# A nanobody against an eL8/eL30/eS12/Gadd45 domain protein

The target was a ribosomal protein eL8/eL30/eS12/Gadd45 domain-containing protein from Eubacteriales, and the sequence used may represent just one domain of it.

Target sequence: MDVDRTENKNRVVGLREVLASLKEDKISKIYLAKDSDAAYKERVLTAALEKNVQVEVGGTSAEFAEKCGLAHNRASVVGVLKH

The binder was a 125-residue nanobody (VHH), with the usual binding loops CDR1, CDR2 and CDR3.

Starting sequence: QVQLVESGGGVVQPGRSLRLSCAASGSISNIVRMGWYRQAPGKQRELVASITLIFNYINYADSVKGRFTISRDNSKNTMYLQMNSLKPEDTAVYYCYAWVDDSSGPVLLNPKLYWGQGTQVTVSS

A model of the two together, with the target as the first chain:
Amino acid sequence: MDVDRTENKNRVVGLREVLASLKEDKISKIYLAKDSDAAYKERVLTAALEKNVQVEVGGTSAEFAEKCGLAHNRASVVGVLKH
Amino acid sequence: QVQLVESGGGVVQPGRSLRLSCAASGSISNIVRMGWYRQAPGKQRELVASITLIFNYINYADSVKGRFTISRDNSKNTMYLQMNSLKPEDTAVYYCYAWVDDSSGPVLLNPKLYWGQGTQVTVSS
């Protein structure tokens, strides 16, 4: 899982931020934790398919939170920004 | 390349049942989502039911919840729509569709959309 190679300024974290950035065509790739809720994953997949944006499913939300430096929150989805 | 062939449509009276089938062939190993849309004359195409295979997530349109059941037989690469308690409002052409991940690299979704040719369902007295 290459989420830890994405610099803080080159990513958005969380469903709301990823969906908003997808709508603005700012996302080049999405990482989606496999342990997240199925309805949550369905929302992400649906939005990504509409924008033809690649989704890599794998890892856990705890792993994402650790690699993104989120002390008390879990991160189930990370979007890589274009540029 | 994915080919989808629907069958099982017909004319039935209200309150009766039909079972639609969608047989998938070709490069089917990476199907991410399968499902059914329908379109009545003069209306927009609408989602009926879907299965997102990688999440085991089933979704139904509100108008068919409790009456329709989507299922899949992996050994036959066939998806089914069991339609019970049919109403005249269910009259439409029903289309099978599939989102297929056609990526060749790491596990990434690079979706392509495939449609069947449709099967007519008519519910009338």

The site on the target combined a helical face (A38, A39, K41, E42, L45, T46, A48, L49), a short loop (N52, V53, Q54) and strand residues (L32, V55, E56, V57). Numbering runs sequentially along each chain and follows no antibody scheme.

Every structure and outcome here came from a computed prediction of the interface, and none was measured in a laboratory. Each candidate carried one or more swaps in the binder and was compared with the reference, the best design up to that point.

## CDR2 and the far end of CDR3

The first candidate, N56D+P111F, strengthened the modelled interaction and became the reference. The starting design had no reliable placement on the target, so there were no old contacts to compare. Now the binder's F111, in CDR3, lay against the target's L49 and N52 and hydrogen-bonded to N52 through its backbone. D56, in CDR2, made no lasting contact. Replacing proline with phenylalanine frees a backbone NH and adds a broad nonpolar ring, a plausible match for a leucine. That made P111F the likelier contributor, although neither swap was tested alone.

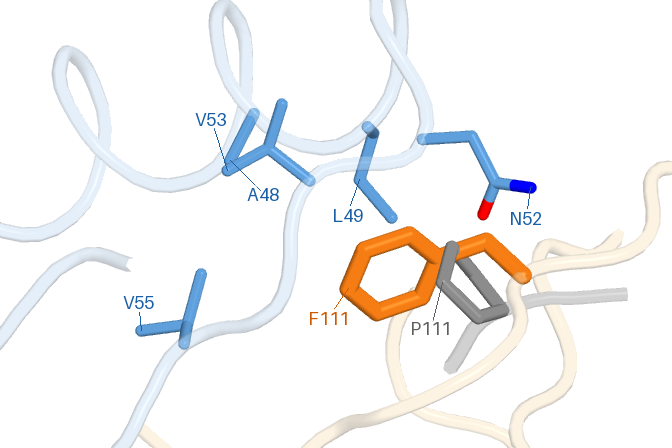
P111F beside target residues A48, L49, N52, V53 and V55, with the old side chain in gray, the new one in orange and the target's residues in blue. Here and below, any dashes link polar atoms that lie close in one sampled model; the text counts only contacts that most of the models share.

## CDR1 and CDR2 at the helical face

T52I was predicted to destabilize the complex severely. The binder's T52, in CDR2, had hydrogen-bonded to the target's E42, and with isoleucine there the nanobody could no longer be placed with confidence. Both side chains branch at the beta carbon, but isoleucine is larger and lacks a hydroxyl. It probably deprived the glutamate of a partner while crowding it with hydrocarbon.

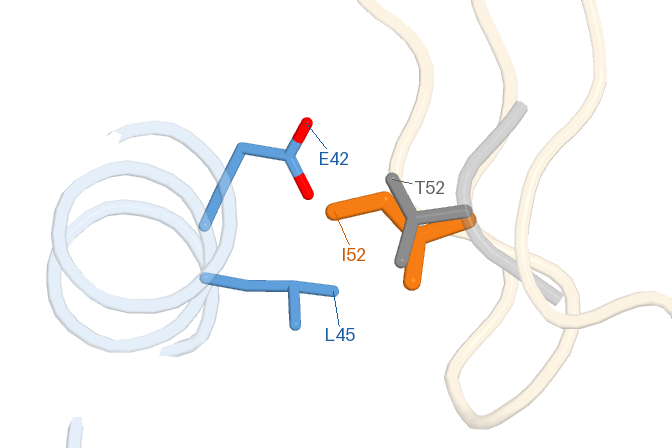
T52I, laid onto the earlier design's pose, with target residues E42 and L45.

Y57I underperformed in silico and was also set aside. The binder's Y57, in CDR2, had rested across the target's A38, A39 and E42, whereas the candidate had no dependable binding pose. Alanines leave a shallow surface that a flat ring can cover, and this reference may have needed that coverage.

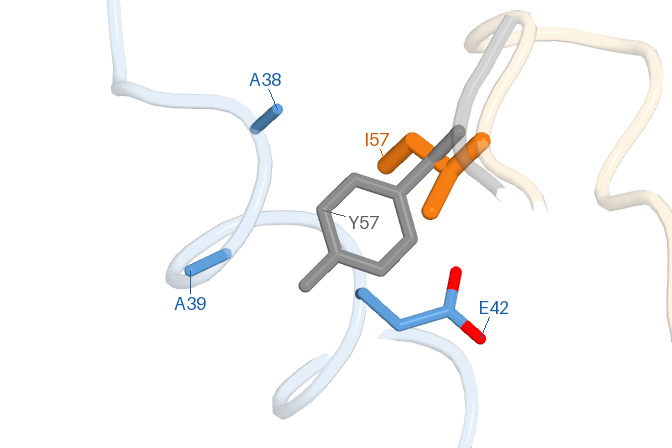
Y57I with target residues A38, A39 and E42.

With R33Q, the modelled interaction became much weaker. The binder's R33, in CDR1, had formed a salt bridge with the target's E42 while touching and hydrogen-bonding to T46. The glutamine variant found no convincing position on the target. Glutamine can still donate hydrogen bonds, but it is shorter and neutral, which suggested that arginine's reach, its charge or both mattered.

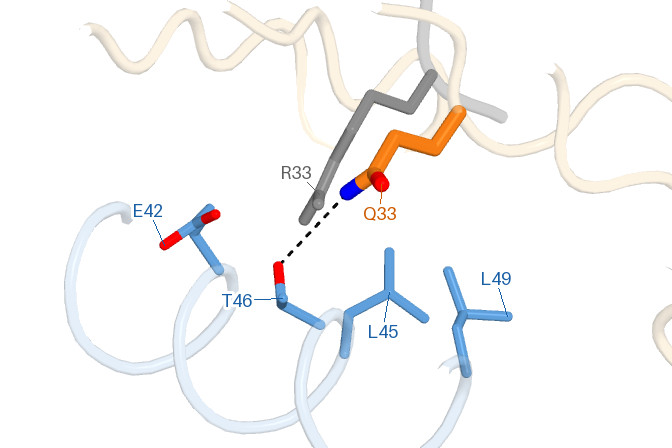
R33Q with target residues E42, L45, T46 and L49.

R33E+F111A fell far below the reference in silico. No trustworthy pose remained to replace the contacts of R33 with the target's E42 and T46, or those of F111 with L49 and N52. Glutamate at binder position 33 would face a like charge, and alanine at 111 would cover little of the leucine. The damage could not be divided between the swaps, though R33Q had shown that losing the arginine could be enough.

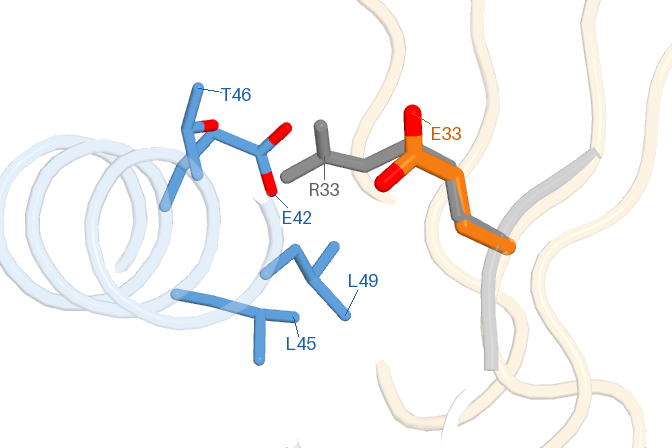
R33E, laid onto the earlier design's pose, with target residues E42, L45, T46 and L49.

## The middle of CDR3

L109E was predicted to stabilize the complex greatly, and this candidate became the reference. The binder's L109 had leaned against the target's Q54, and E109 did the same. A glutamate may sit more comfortably than a leucine beside a polar amide, but the contacts themselves did not account for so large a gain.

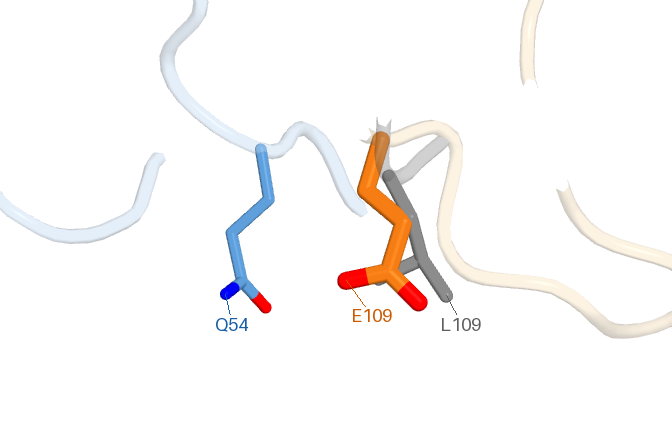
L109E with target residue Q54.

D101S outperformed that reference in silico and replaced it, joining N56D, P111F and L109E. Neither aspartate nor serine at this CDR3 position touched the target consistently. Elsewhere, the binder's F111 regained side-by-side contact with the target's N52, seen earlier in the first candidate. The benefit was presumably indirect, perhaps because removing a charge from an acidic loop changed how the loop settled.

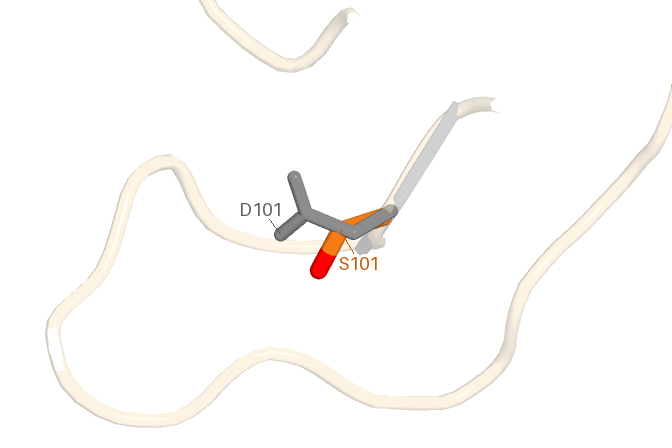
D101S, with no target residue close enough to be drawn.

## Binder positions 57 and 109

Y57I, tried on the updated reference, left the modelled interaction about as strong as before and was not kept. I57 still touched the target's A38 and E42 but not A39, and its neighbours adjusted. The binder's T52 pressed against E42, N59 gained a hydrogen bond to E42, and F55 exchanged contact with E42 for contact with L32. R33 no longer nestled against T46.

The same swap had been costly before L109E and D101S were present. The improved design could apparently absorb the loss of the ring, so a swap's outcome depended on the sequence around it.

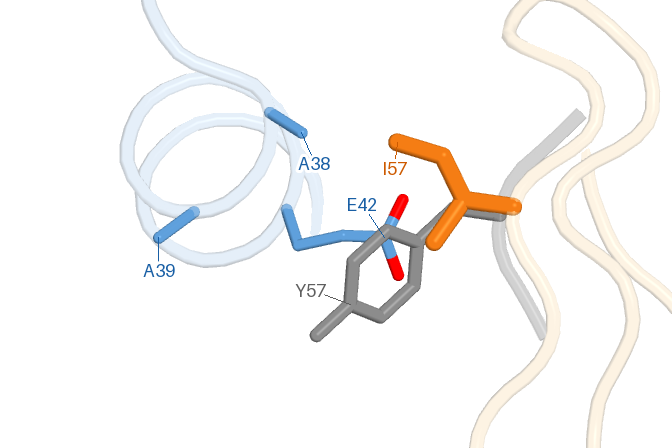
Y57I with target residues A38, A39 and E42.

The reversal E109L made no appreciable difference in silico, and the reference kept its glutamate. Leucine met the target's Q54 just as glutamate had. Since the forward swap had brought a large gain, this argued against any special attraction between E109 and Q54. One possibility was that D101S, added in between, had made the loop less sensitive to position 109.

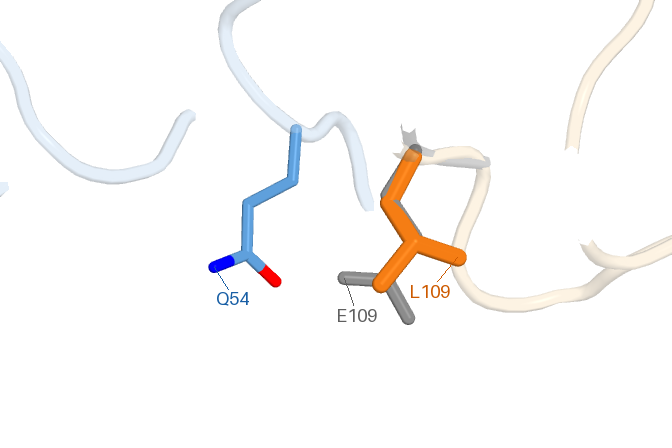
E109L with target residue Q54.

Y57F was predicted neither to stabilize nor to destabilize the complex, so the reference stood. Phenylalanine covered the target's A38, A39 and E42, as tyrosine had. The two differ only by a hydroxyl, which therefore seemed to add little here.

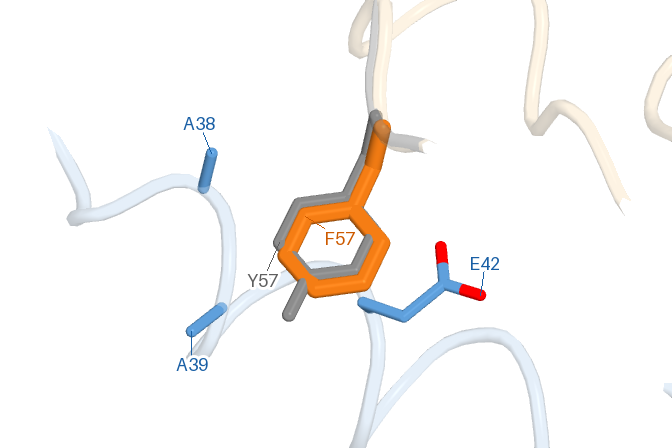
Y57F with target residues A38, A39 and E42.

The modelled interaction weakened with E109S+F111I, and the pair was dropped. The binder's S109 still touched the target's Q54. I111 kept contact with L49 but lost N52, including the backbone hydrogen bond. Isoleucine has the same backbone groups as phenylalanine, so its shorter, branched side chain may have changed how the loop was seated. The lost contacts pointed toward F111I, but no candidate separated the two swaps.

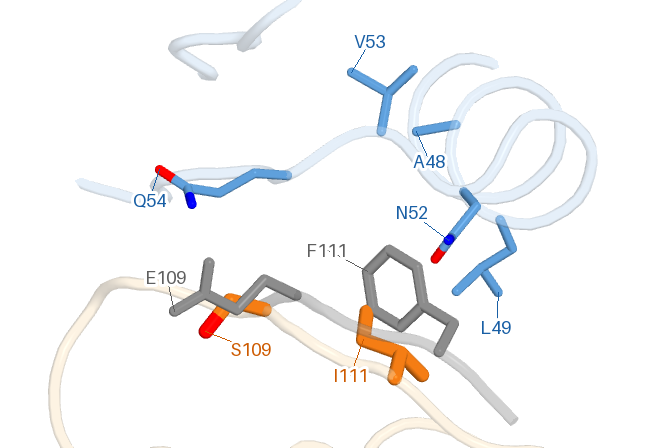
F111I and E109S with target residues A48, L49, N52, V53 and Q54.

Y57V performed on a par with the reference in silico and was not adopted. Of the tyrosine's partners on the target, valine reached only E42. The surroundings shifted as they had with isoleucine: the binder's T52 and N59 gained contacts with E42, F55 traded E42 for L32, and R33 drew back from T46. This rearrangement may have compensated for the smaller side chain.

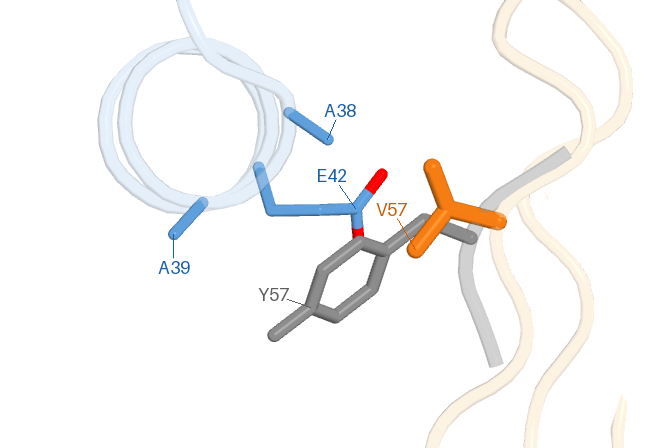
Y57V with target residues A38, A39 and E42.

## CDR3 along the target's strand

With L108M, the predicted stability of the complex stayed about level, and the reference was unchanged. The binder's L108 had formed a backbone-to-backbone hydrogen bond with the target's V55. M108 preserved it and added side-chain contact with V55, while the binder's E109 gained a hydrogen bond to Q54. The extra contacts brought no clear advantage, perhaps because the backbone pairing, available to either residue, mattered most.

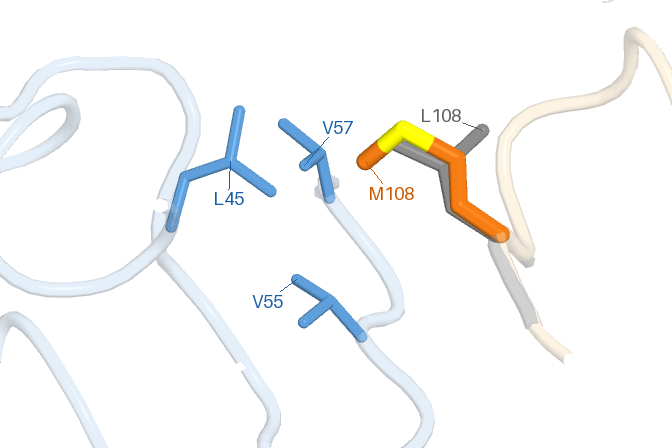
L108M with target residues L45, V55 and V57.

E109N also matched the reference in silico without displacing it. Asparagine is shorter than glutamate and uncharged, yet it lay against the target's Q54 too. In this background, binder position 109 appeared not to need a negative charge.

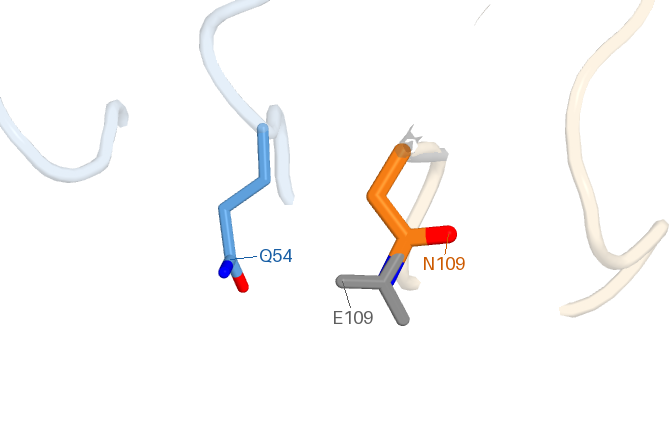
E109N with target residue Q54.

## CDR2 and CDR3 around the site

Y57I+D102S left the strength of the modelled interaction essentially unchanged and was not carried forward. The binder's I57 again met the target's A38 and E42 without A39, accompanied by the same shifts at R33, T52, F55 and N59. Position 102, in CDR3, had no persistent target contact as either aspartate or serine. Because Y57I alone had behaved alike, D102S seemed to add nothing. Removing an aspartate had helped at 101, but the benefit did not extend to its neighbour.

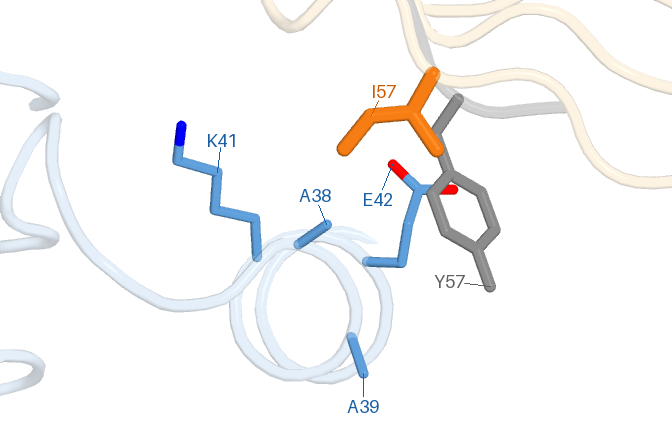
Y57I with target residues A38, A39, K41 and E42.

Y57N+W99R was predicted to destabilize the complex heavily. In the reference, the binder's Y57 covered the target's A38, A39 and E42, and W99, in CDR3, sat against L49. With both rings gone, the binding pose became uncertain. A charged arginine is a poor substitute for tryptophan beside a leucine, and this reference had tolerated smaller residues at 57, which cast suspicion on W99R. Those smaller residues were all nonpolar, however, so asparagine could have contributed as well.

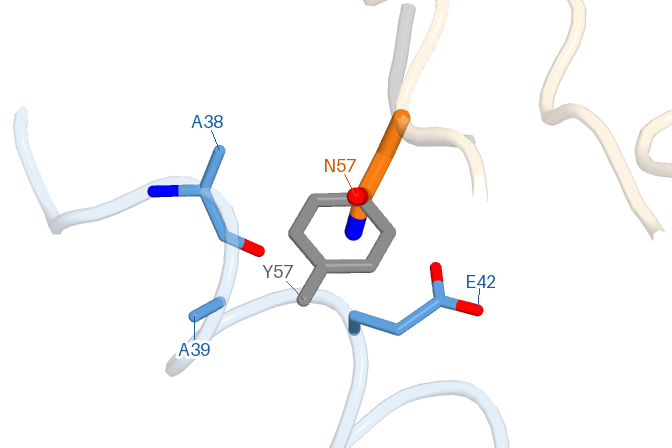
Y57N, laid onto the earlier design's pose, with target residues A38, A39 and E42.

E109H neither outperformed nor underperformed in silico, and glutamate stayed. Histidine touched the target's Q54, as had every residue tried at this binder position. Such tolerance suggested a loose contact with little demand for a particular shape.

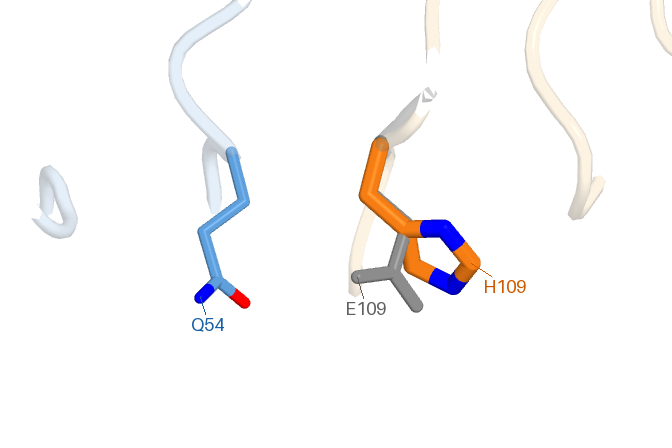
E109H with target residue Q54.

## The resulting complex

The best design overall carried N56D+D101S+L109E+P111F. It far outperformed the starting sequence in silico, and its interface was predicted with confidence.

Final sequence: QVQLVESGGGVVQPGRSLRLSCAASGSISNIVRMGWYRQAPGKQRELVASITLIFDYINYADSVKGRFTISRDNSKNTMYLQMNSLKPEDTAVYYCYAWVSDSSGPVLENFKLYWGQGTQVTVSS

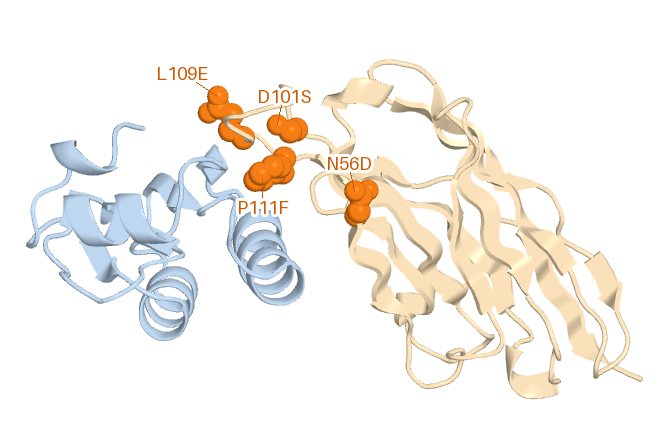
The whole final complex, with the target in pale blue, the binder in pale orange and the side chains that differ from the start as orange spheres.

## What this target wants from a binder

The predictions favor polar partners for the target's E42: an arginine at binder position 33, which also reached T46, and a small hydrogen-bonding threonine at 52. Around these, they favor nonpolar cover for the helical face. The binder's W99 and F111 both met the target's L49, and F111 also engaged N52, although the evidence for each ring came from paired swaps. The binder's V32 touched L45, and its F55 spanned the target's K41, E42, L45 and V57, but neither was varied.

Along the strand, the models favor backbone pairing, with the binder's P106 and L108 bonded to the target's V57 and V55, and the binder's V107 resting on E56 between them. Leucine and methionine both served at 108.

Other binder positions allowed more freedom. An aromatic ring at 57 gave the fullest cover of A38 and A39, with isoleucine and valine tolerated once CDR3 had improved. Position 109 accepted glutamate, leucine, asparagine or histidine in the final background, though glutamate had been much better than leucine earlier. Serine was favored over aspartate at 101, despite making no steady contact.

Above all, the predictions argue against removing or reversing the charge at binder position 33 and against a bulkier nonpolar residue at 52. They also caution against replacing the aromatic side chains that cover the target's L49 with smaller or charged ones.